The site on the twitching motility protein PilT of Skermanella stibiiresistens posed a problem of mixed chemistry. Its helices presented aliphatic and aromatic side chains beside loops bearing both acidic and basic groups, so a binder had to meet greasy and polar surface at once.

Target sequence: MLLDTHVLVWLFEGLSRLGDQARQMTANHFSANRVMVSAISFWEIAMLAQRGKILDRVDTAAWRETVLSIGLVEIPMTGRIGVAAAHLFDFHPDPADRIIVATALSENAPLLTADRKILAWSGHLATFDATT

Starting binder, a 113-residue nanobody: DVQLVESGGGLVQPGGSLRLSCAASESIANILALAWYRQGPGEQRELVAVIDSVLGTFYADSVKGRFTISRDNAKNMVYLLMSNLRPEDTAVYYCNRLYKYPWGQGTQVTVSS

Backbone model:
């Protein structure tokens, strides 16, 4: 199971927006070493933290190292994933969302997200609402 | 901001046990992840243990099987139970919300015969 960027943040920063079903699903996949994050998510997090939007007064490089040491799997952003992201049919233009969705498709993994546009997308991706 | 204050450190012999406490200034019921870090003499600060309400508990390989992290949300407390202590466990121990500044004062643990 791949986590969208905001789900990754919620999992560690205590924003009680992660729903009970999403929590249980994440715990179950984690016990099987199947919780994944895209490398692009750490770029998004670092940018948002630099702009004061999230992770106030946190060392984001050290935060990433802690999160990965717990046992989450970081999926690299390859050129193949980049091309696949550009080729997503009828998907909104946000580059990070395209990379995350293409990564989930490449890993044949469901995506856990609260993004209404991703949840409503008509593509082949299995998605779960992180707020339920 | 939640302030975290560490206590319970001290001098202990090799093989001994010690329980560290971390008192939070506010409710921790909505904080999903809390951690203990340590910094030994001349070393960088390292992760010791994490307790996450969704993922469970995690330990550095060097302390696995000897240390236990726990939390009591009703008392706003995080604990680190340390057993079978070794000289290499000598450090200042810090409670934190995953590398968030500022750090607390920490509590000194010294393992010496």
């Amino acid at each position: 199971m791949l986590l969208d960027t905001h789900v990754l943040v919620w999992l560690f920063e205590g924003l009680s927006r992660l729903g009970d079903q999403a929590r249980q699903m994440t715990a179950n996949h984690f016990s099987a070493n199947r919780v994944m994050v895209s490398a692009i998510s750490f770029w998004e997090i670092a940018m948002l933290a630099q702009r004061g939007k999230i992770l106030d007064r946190v060392d984001t490089a050290a935060w990433r190292e802690t999160v990965l040491s717990i046992g989450l799997v970081e999926i690299p952003m390859t050129g193949r994933i980049g091309v696949a992201a550009a080729h997503l049919f009828d998907f909104h233009p946000d580059p990070a969302d395209r990379i995350i969705v293409a990564t989930a498709l490449s890993e044949n993994a469901p995506l856990l997200t609260a993004d209404r546009k991703i949840l409503a997308w008509s593509g082949h991706l299995a998605t779960f609402d992180a707020t339920t | 901001d939640v302030q975290l204050v560490e206590s319970g450190g001290g001098l202990v012999q090799p093989g001994g046990s010690l329980r560290l406490s971390c008192a939070a200034s506010e409710s921790i019921a909505n904080i999903l992840a809390l951690a203990w870090y340590r910094q030994g003499p001349g070393e960088q600060r390292e992760l010791v243990a994490v307790i996450d309400s969704v993922l469970g508990t995690f330990y550095a390989d060097s302390v696995k099987g000897r240390f236990t992290i726990s939390r009591d949300n009703a008392k706003n407390m995080v604990y680190l139970l340390m057993s079978n202590l070794r000289p290499e466990d000598t450090a200042v121990y810090y409670c934190n919300r995953l590398y968030k500044y500022p750090w607390g004062q920490g509590t000194q643990v010294t393992v010496s015969s």

All structures and outcomes here were computed predictions, and none came from experiment. Numbering runs sequentially along each chain and follows no antibody scheme. Each candidate was made from the best design so far, called the template, and compared with it.

Replacing leucine 55 with aspartate in the binder's CDR2 produced far looser predicted binding than the starting design. Leu55 had rested against the target's Leu11, Phe12 and Phe30. The candidate could not be placed reliably on the target, so its contacts were unknown, but a carboxylate would presumably be costly to bury in that nonpolar patch.

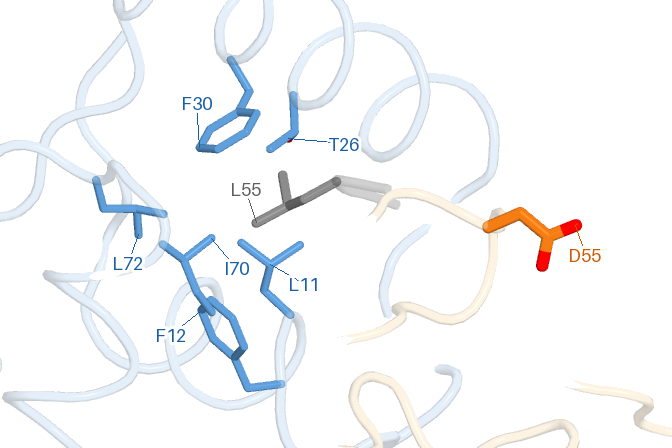
Leucine 55 to aspartate, laid onto the template's pose, with the old side chain gray, the new one orange, and target Leu11, Phe12, Thr26, Phe30, Ile70 and Leu72 blue. In every panel, a dashed line is a polar contact in that particular model; the text counts only contacts that most of the models share.

After the replacement of tyrosine 99 with phenylalanine in CDR3, predicted affinity held. Both residues lay against target Asp59 and Ala62 and shared a main-chain hydrogen bond with Asp59. The hydroxyl appeared to add little, and the template was unchanged.

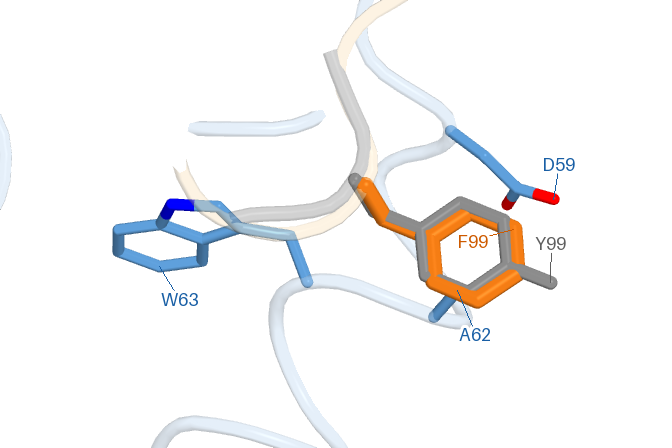
Tyrosine 99 to phenylalanine, with target Asp59, Ala62 and Trp63.

For leucine 32 to asparagine in CDR1, the prediction was enhanced binding. Leucine had simply touched target Leu11 and Gly14. Asparagine kept those contacts, added Phe12, and hydrogen-bonded to the backbone of Trp10 and Leu11, while binder Ala33 gained a main-chain bond to target Phe12. The amide probably satisfied backbone groups at the end of the helix, which a hydrocarbon cannot do. This candidate became the template.

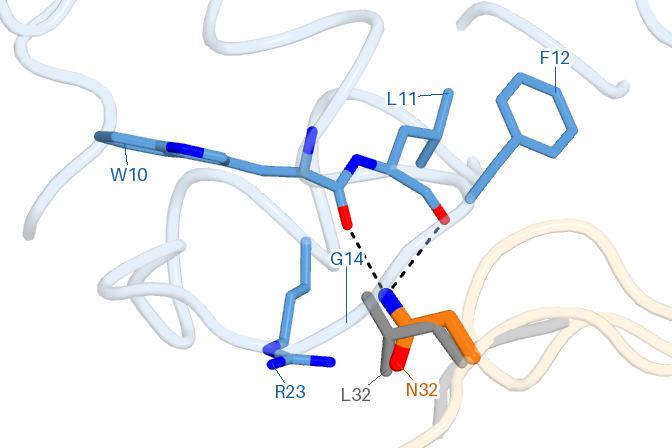
Leucine 32 to asparagine, with target Trp10, Leu11, Phe12, Gly14 and Arg23.

Tyrosine 99 to tryptophan in the binder was expected to raise affinity. Tryptophan retained the main-chain bond to target Asp59 and the contact with Ala62, though it no longer leaned on Asp59, and it added hydrogen bonds to Thr66 and the Ala62 backbone. Elsewhere, binder Arg97 gained a salt bridge to target Glu13, and target Thr66 picked up a contact with binder Leu98 while losing its bond to binder Tyr37. The larger ring and its NH donor may have seated CDR3 better against the helix. The replacement was carried forward alongside Asn32.

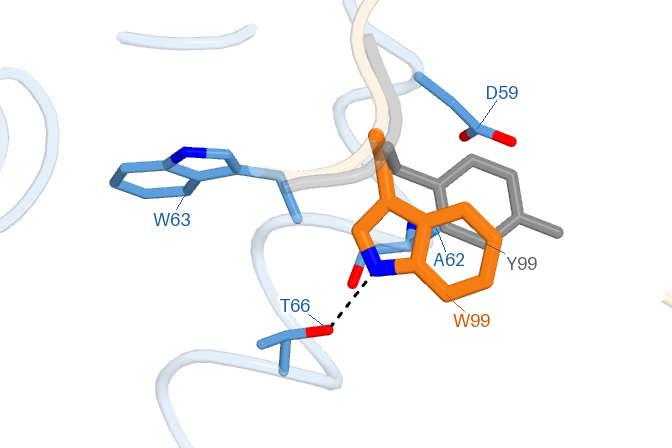
Tyrosine 99 to tryptophan, with target Asp59, Ala62, Trp63 and Thr66.

Leucine 98 to aspartate in CDR3 was modelled as far looser than the template. Leucine's contacts with target Phe12, Trp63 and Thr66 disappeared, the new carboxylate sat near target Glu13, and binder Trp99 lost its bond to the target's Ala62 backbone. Lost hydrophobic burial and charge repulsion probably both contributed. Leu98 stayed.

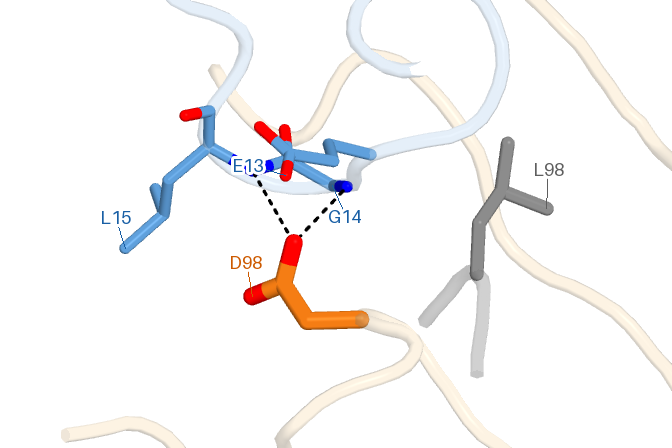
Leucine 98 to aspartate, with the old binder laid onto the new pose beside target Glu13, Gly14 and Leu15.

Lysine 100 to histidine in CDR3 produced predicted binding equivalent to the template's. Lysine had bonded to the backbone of target Asp56 and touched Val58, but lay near the similarly charged Arg57. Histidine kept Val58 and bonded to Glu13 instead. Binder Tyr101 gained contacts with target Val58 and Asp59, while binder Asp1 lost its salt bridge to target Arg57. These changes seemed to cancel, and lysine was retained.

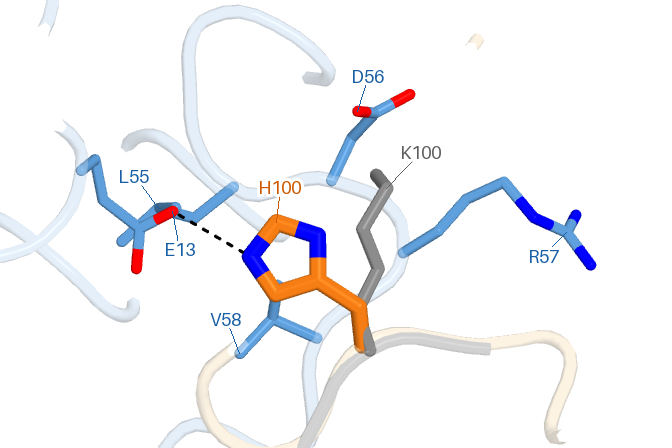
Lysine 100 to histidine, with target Glu13, Asp56, Arg57 and Val58.

With phenylalanine 58 changed to serine in CDR2, computed affinity stayed about level. The ring had reached target Phe30 and Ile70, whereas serine reached only Ile70. Contact with Phe30 from this position was apparently dispensable, and the template stood.

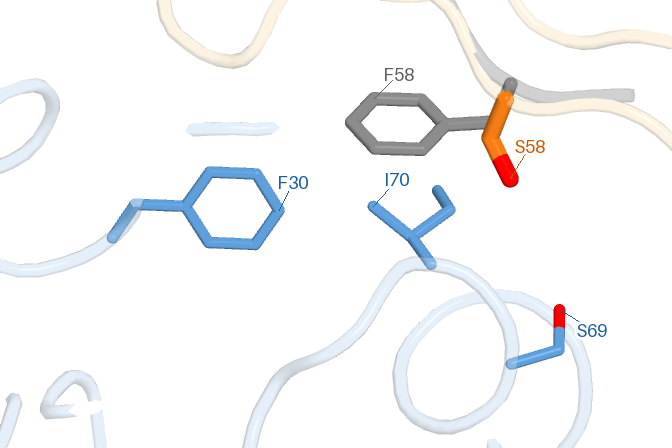
Phenylalanine 58 to serine, with target Phe30, Ser69 and Ile70.

For tyrosine 101 to phenylalanine in CDR3, the prediction was no real change in binding. Either ring lay against target Arg57, and the main-chain bond to that residue persisted, suggesting that the hydroxyl was not needed. The replacement was not adopted.

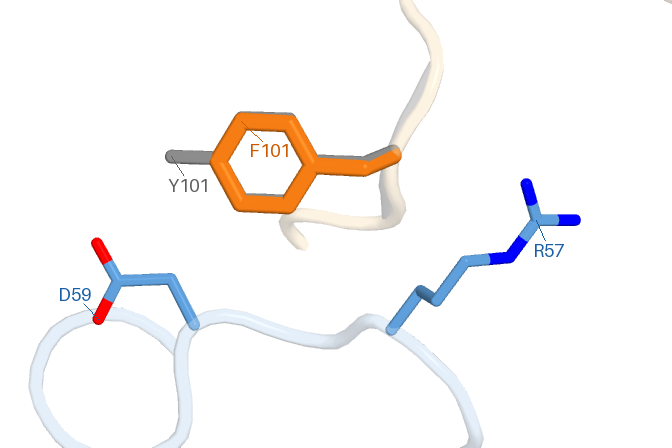
Tyrosine 101 to phenylalanine, with target Arg57 and Asp59.

Tyrosine 101 to glutamine in the binder was expected to leave affinity intact. Glutamine gave up the ring's packing against target Arg57 but kept the main-chain bond, so even the ring appeared optional. The template kept tyrosine.

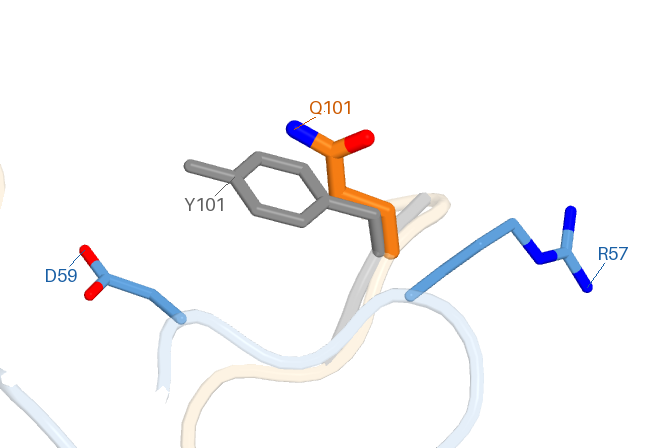
Tyrosine 101 to glutamine, with target Arg57 and Asp59.

Phenylalanine 58 to tyrosine was modelled as practically indistinguishable from the template. This CDR2 ring stayed on target Ile70 and exchanged Phe30 for Ser69. As with serine, losing Phe30 carried no evident cost, and the candidate was set aside.

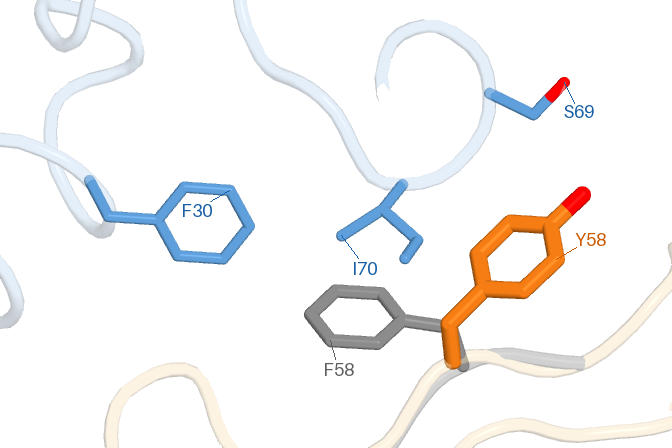
Phenylalanine 58 to tyrosine, with target Phe30, Ser69 and Ile70.

Arginine 97 to histidine in CDR3 produced looser predicted binding than the template. Arginine had held target Glu13 through both a salt bridge and a hydrogen bond to its backbone. Histidine merely touched Glu13 and bonded to the Phe12 backbone. Being shorter and mostly neutral, it probably could not make up for the ion pair, and Arg97 remained.

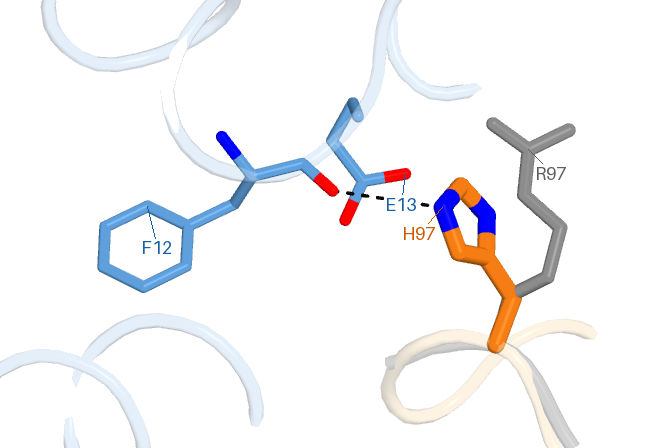
Arginine 97 to histidine, with target Phe12 and Glu13.

Following the change of tyrosine 101 to serine, predicted affinity held. Packing against target Arg57 was lost, but the main-chain bond survived and another backbone-mediated bond to Arg57 appeared. All the side chains tried here fitted the idea that this binder position worked mainly through its backbone. The template was unchanged.

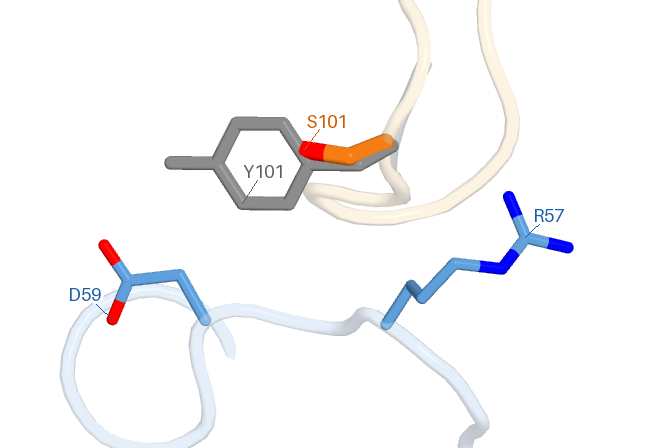
Tyrosine 101 to serine, with target Arg57 and Asp59.

For aspartate 52 to glycine in CDR2, the prediction was reduced binding. Aspartate had only grazed target Leu11 and Phe12, and glycine made no lasting contact, so direct contacts explained little. However, binder Asn32 lost its bond to target Trp10 and its packing on Phe12 and Gly14, although binder Val54 gained target Leu15 and Ala27. Asp52 may have supported the arrangement of the loops in a way that flexible glycine could not, and it was retained.

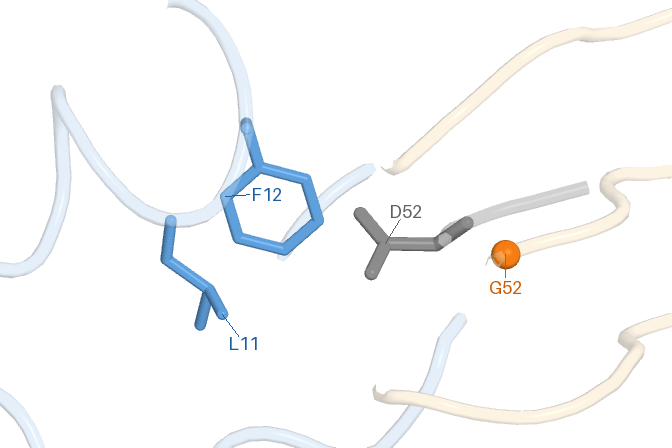
Aspartate 52 to glycine, with target Leu11 and Phe12.

Lysine 100 to serine in the binder was expected to leave affinity much as it was. Serine only brushed target Arg57 and Val58, giving up lysine's bond to Asp56 and its firmer contact with Val58. Relief of the repulsion from Arg57 may have offset those losses. The replacement was not carried forward.

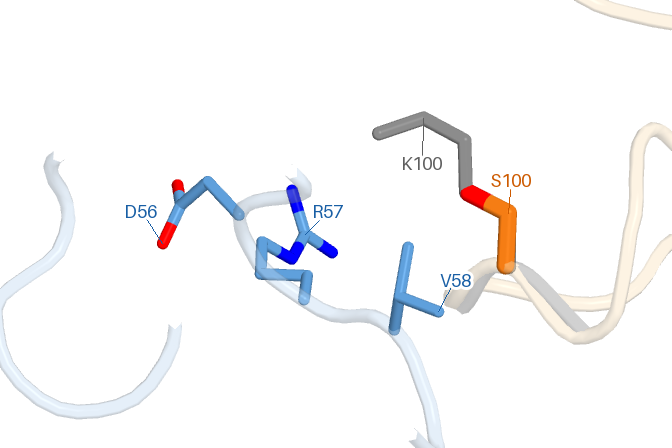
Lysine 100 to serine, with target Asp56, Arg57 and Val58.

Leucine 98 to methionine was modelled as about equal to the template. Methionine met the same target residues, Phe12, Trp63 and Thr66. Set beside the aspartate result, this suggested that nonpolar bulk mattered more than exact shape. The binder kept leucine.

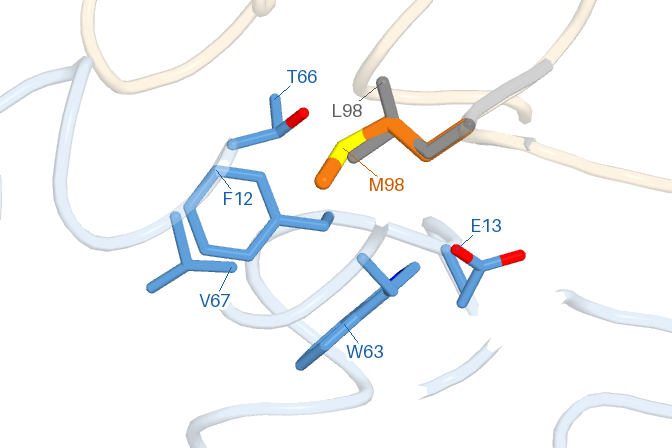
Leucine 98 to methionine, with target Phe12, Glu13, Trp63, Thr66 and Val67.

Leucine 55 to glutamate in CDR2 produced far looser predicted binding than the template. Where leucine had covered target Leu11, Phe12 and Phe30, glutamate found no stable partner. Binder Asn32 also lost its bond to target Trp10 and its contact with Gly14, and binder Ala33 lost its main-chain bond to target Phe12. As with aspartate, the patch seemed not to accept a negative charge, and the candidate was dropped.

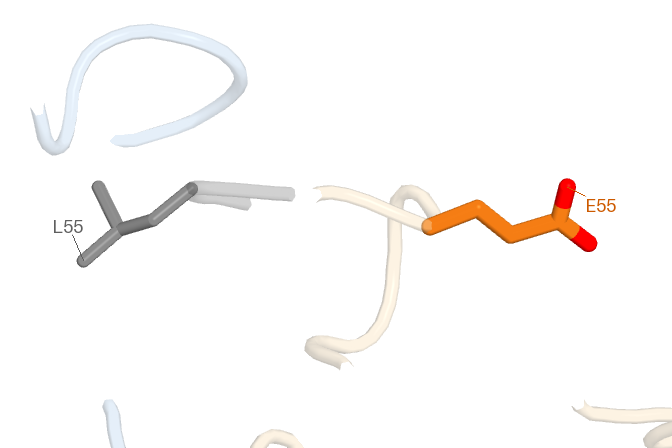
Leucine 55 to glutamate, with the old binder laid onto the new pose and no target residues drawn.

The best design overall carried two replacements, leucine 32 to asparagine and tyrosine 99 to tryptophan. It was predicted to bind far better than the starting nanobody, and its interface was modelled with confidence.

Final sequence: DVQLVESGGGLVQPGGSLRLSCAASESIANINALAWYRQGPGEQRELVAVIDSVLGTFYADSVKGRFTISRDNAKNMVYLLMSNLRPEDTAVYYCNRLWKYPWGQGTQVTVSS

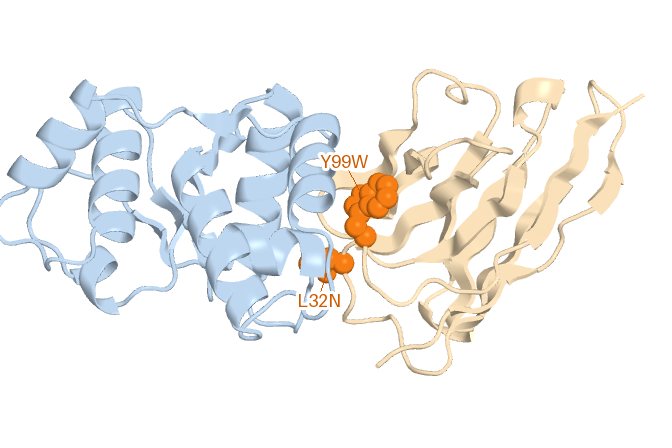
The whole final complex, with the target pale blue, the binder pale orange, and binder Asn32 and Trp99 as orange spheres.

The predictions favored a binder with nonpolar side chains at two positions: leucine at 55 against target Leu11, Phe12 and Phe30, and leucine or methionine at 98 against target Phe12, Trp63 and Thr66. Around these they favored well-placed polar groups, namely asparagine at 32 for the target's Trp10 and Leu11 backbone, tryptophan at 99 for Ala62 and Thr66, and positively charged arginine at 97 for Glu13. Binder positions 58, 100 and 101 tolerated every replacement tried, with 101 always keeping its main-chain bond to target Arg57. The changes most strongly disfavored were acidic residues at binder positions 55 and 98, followed by histidine in place of Arg97 and glycine in place of Asp52.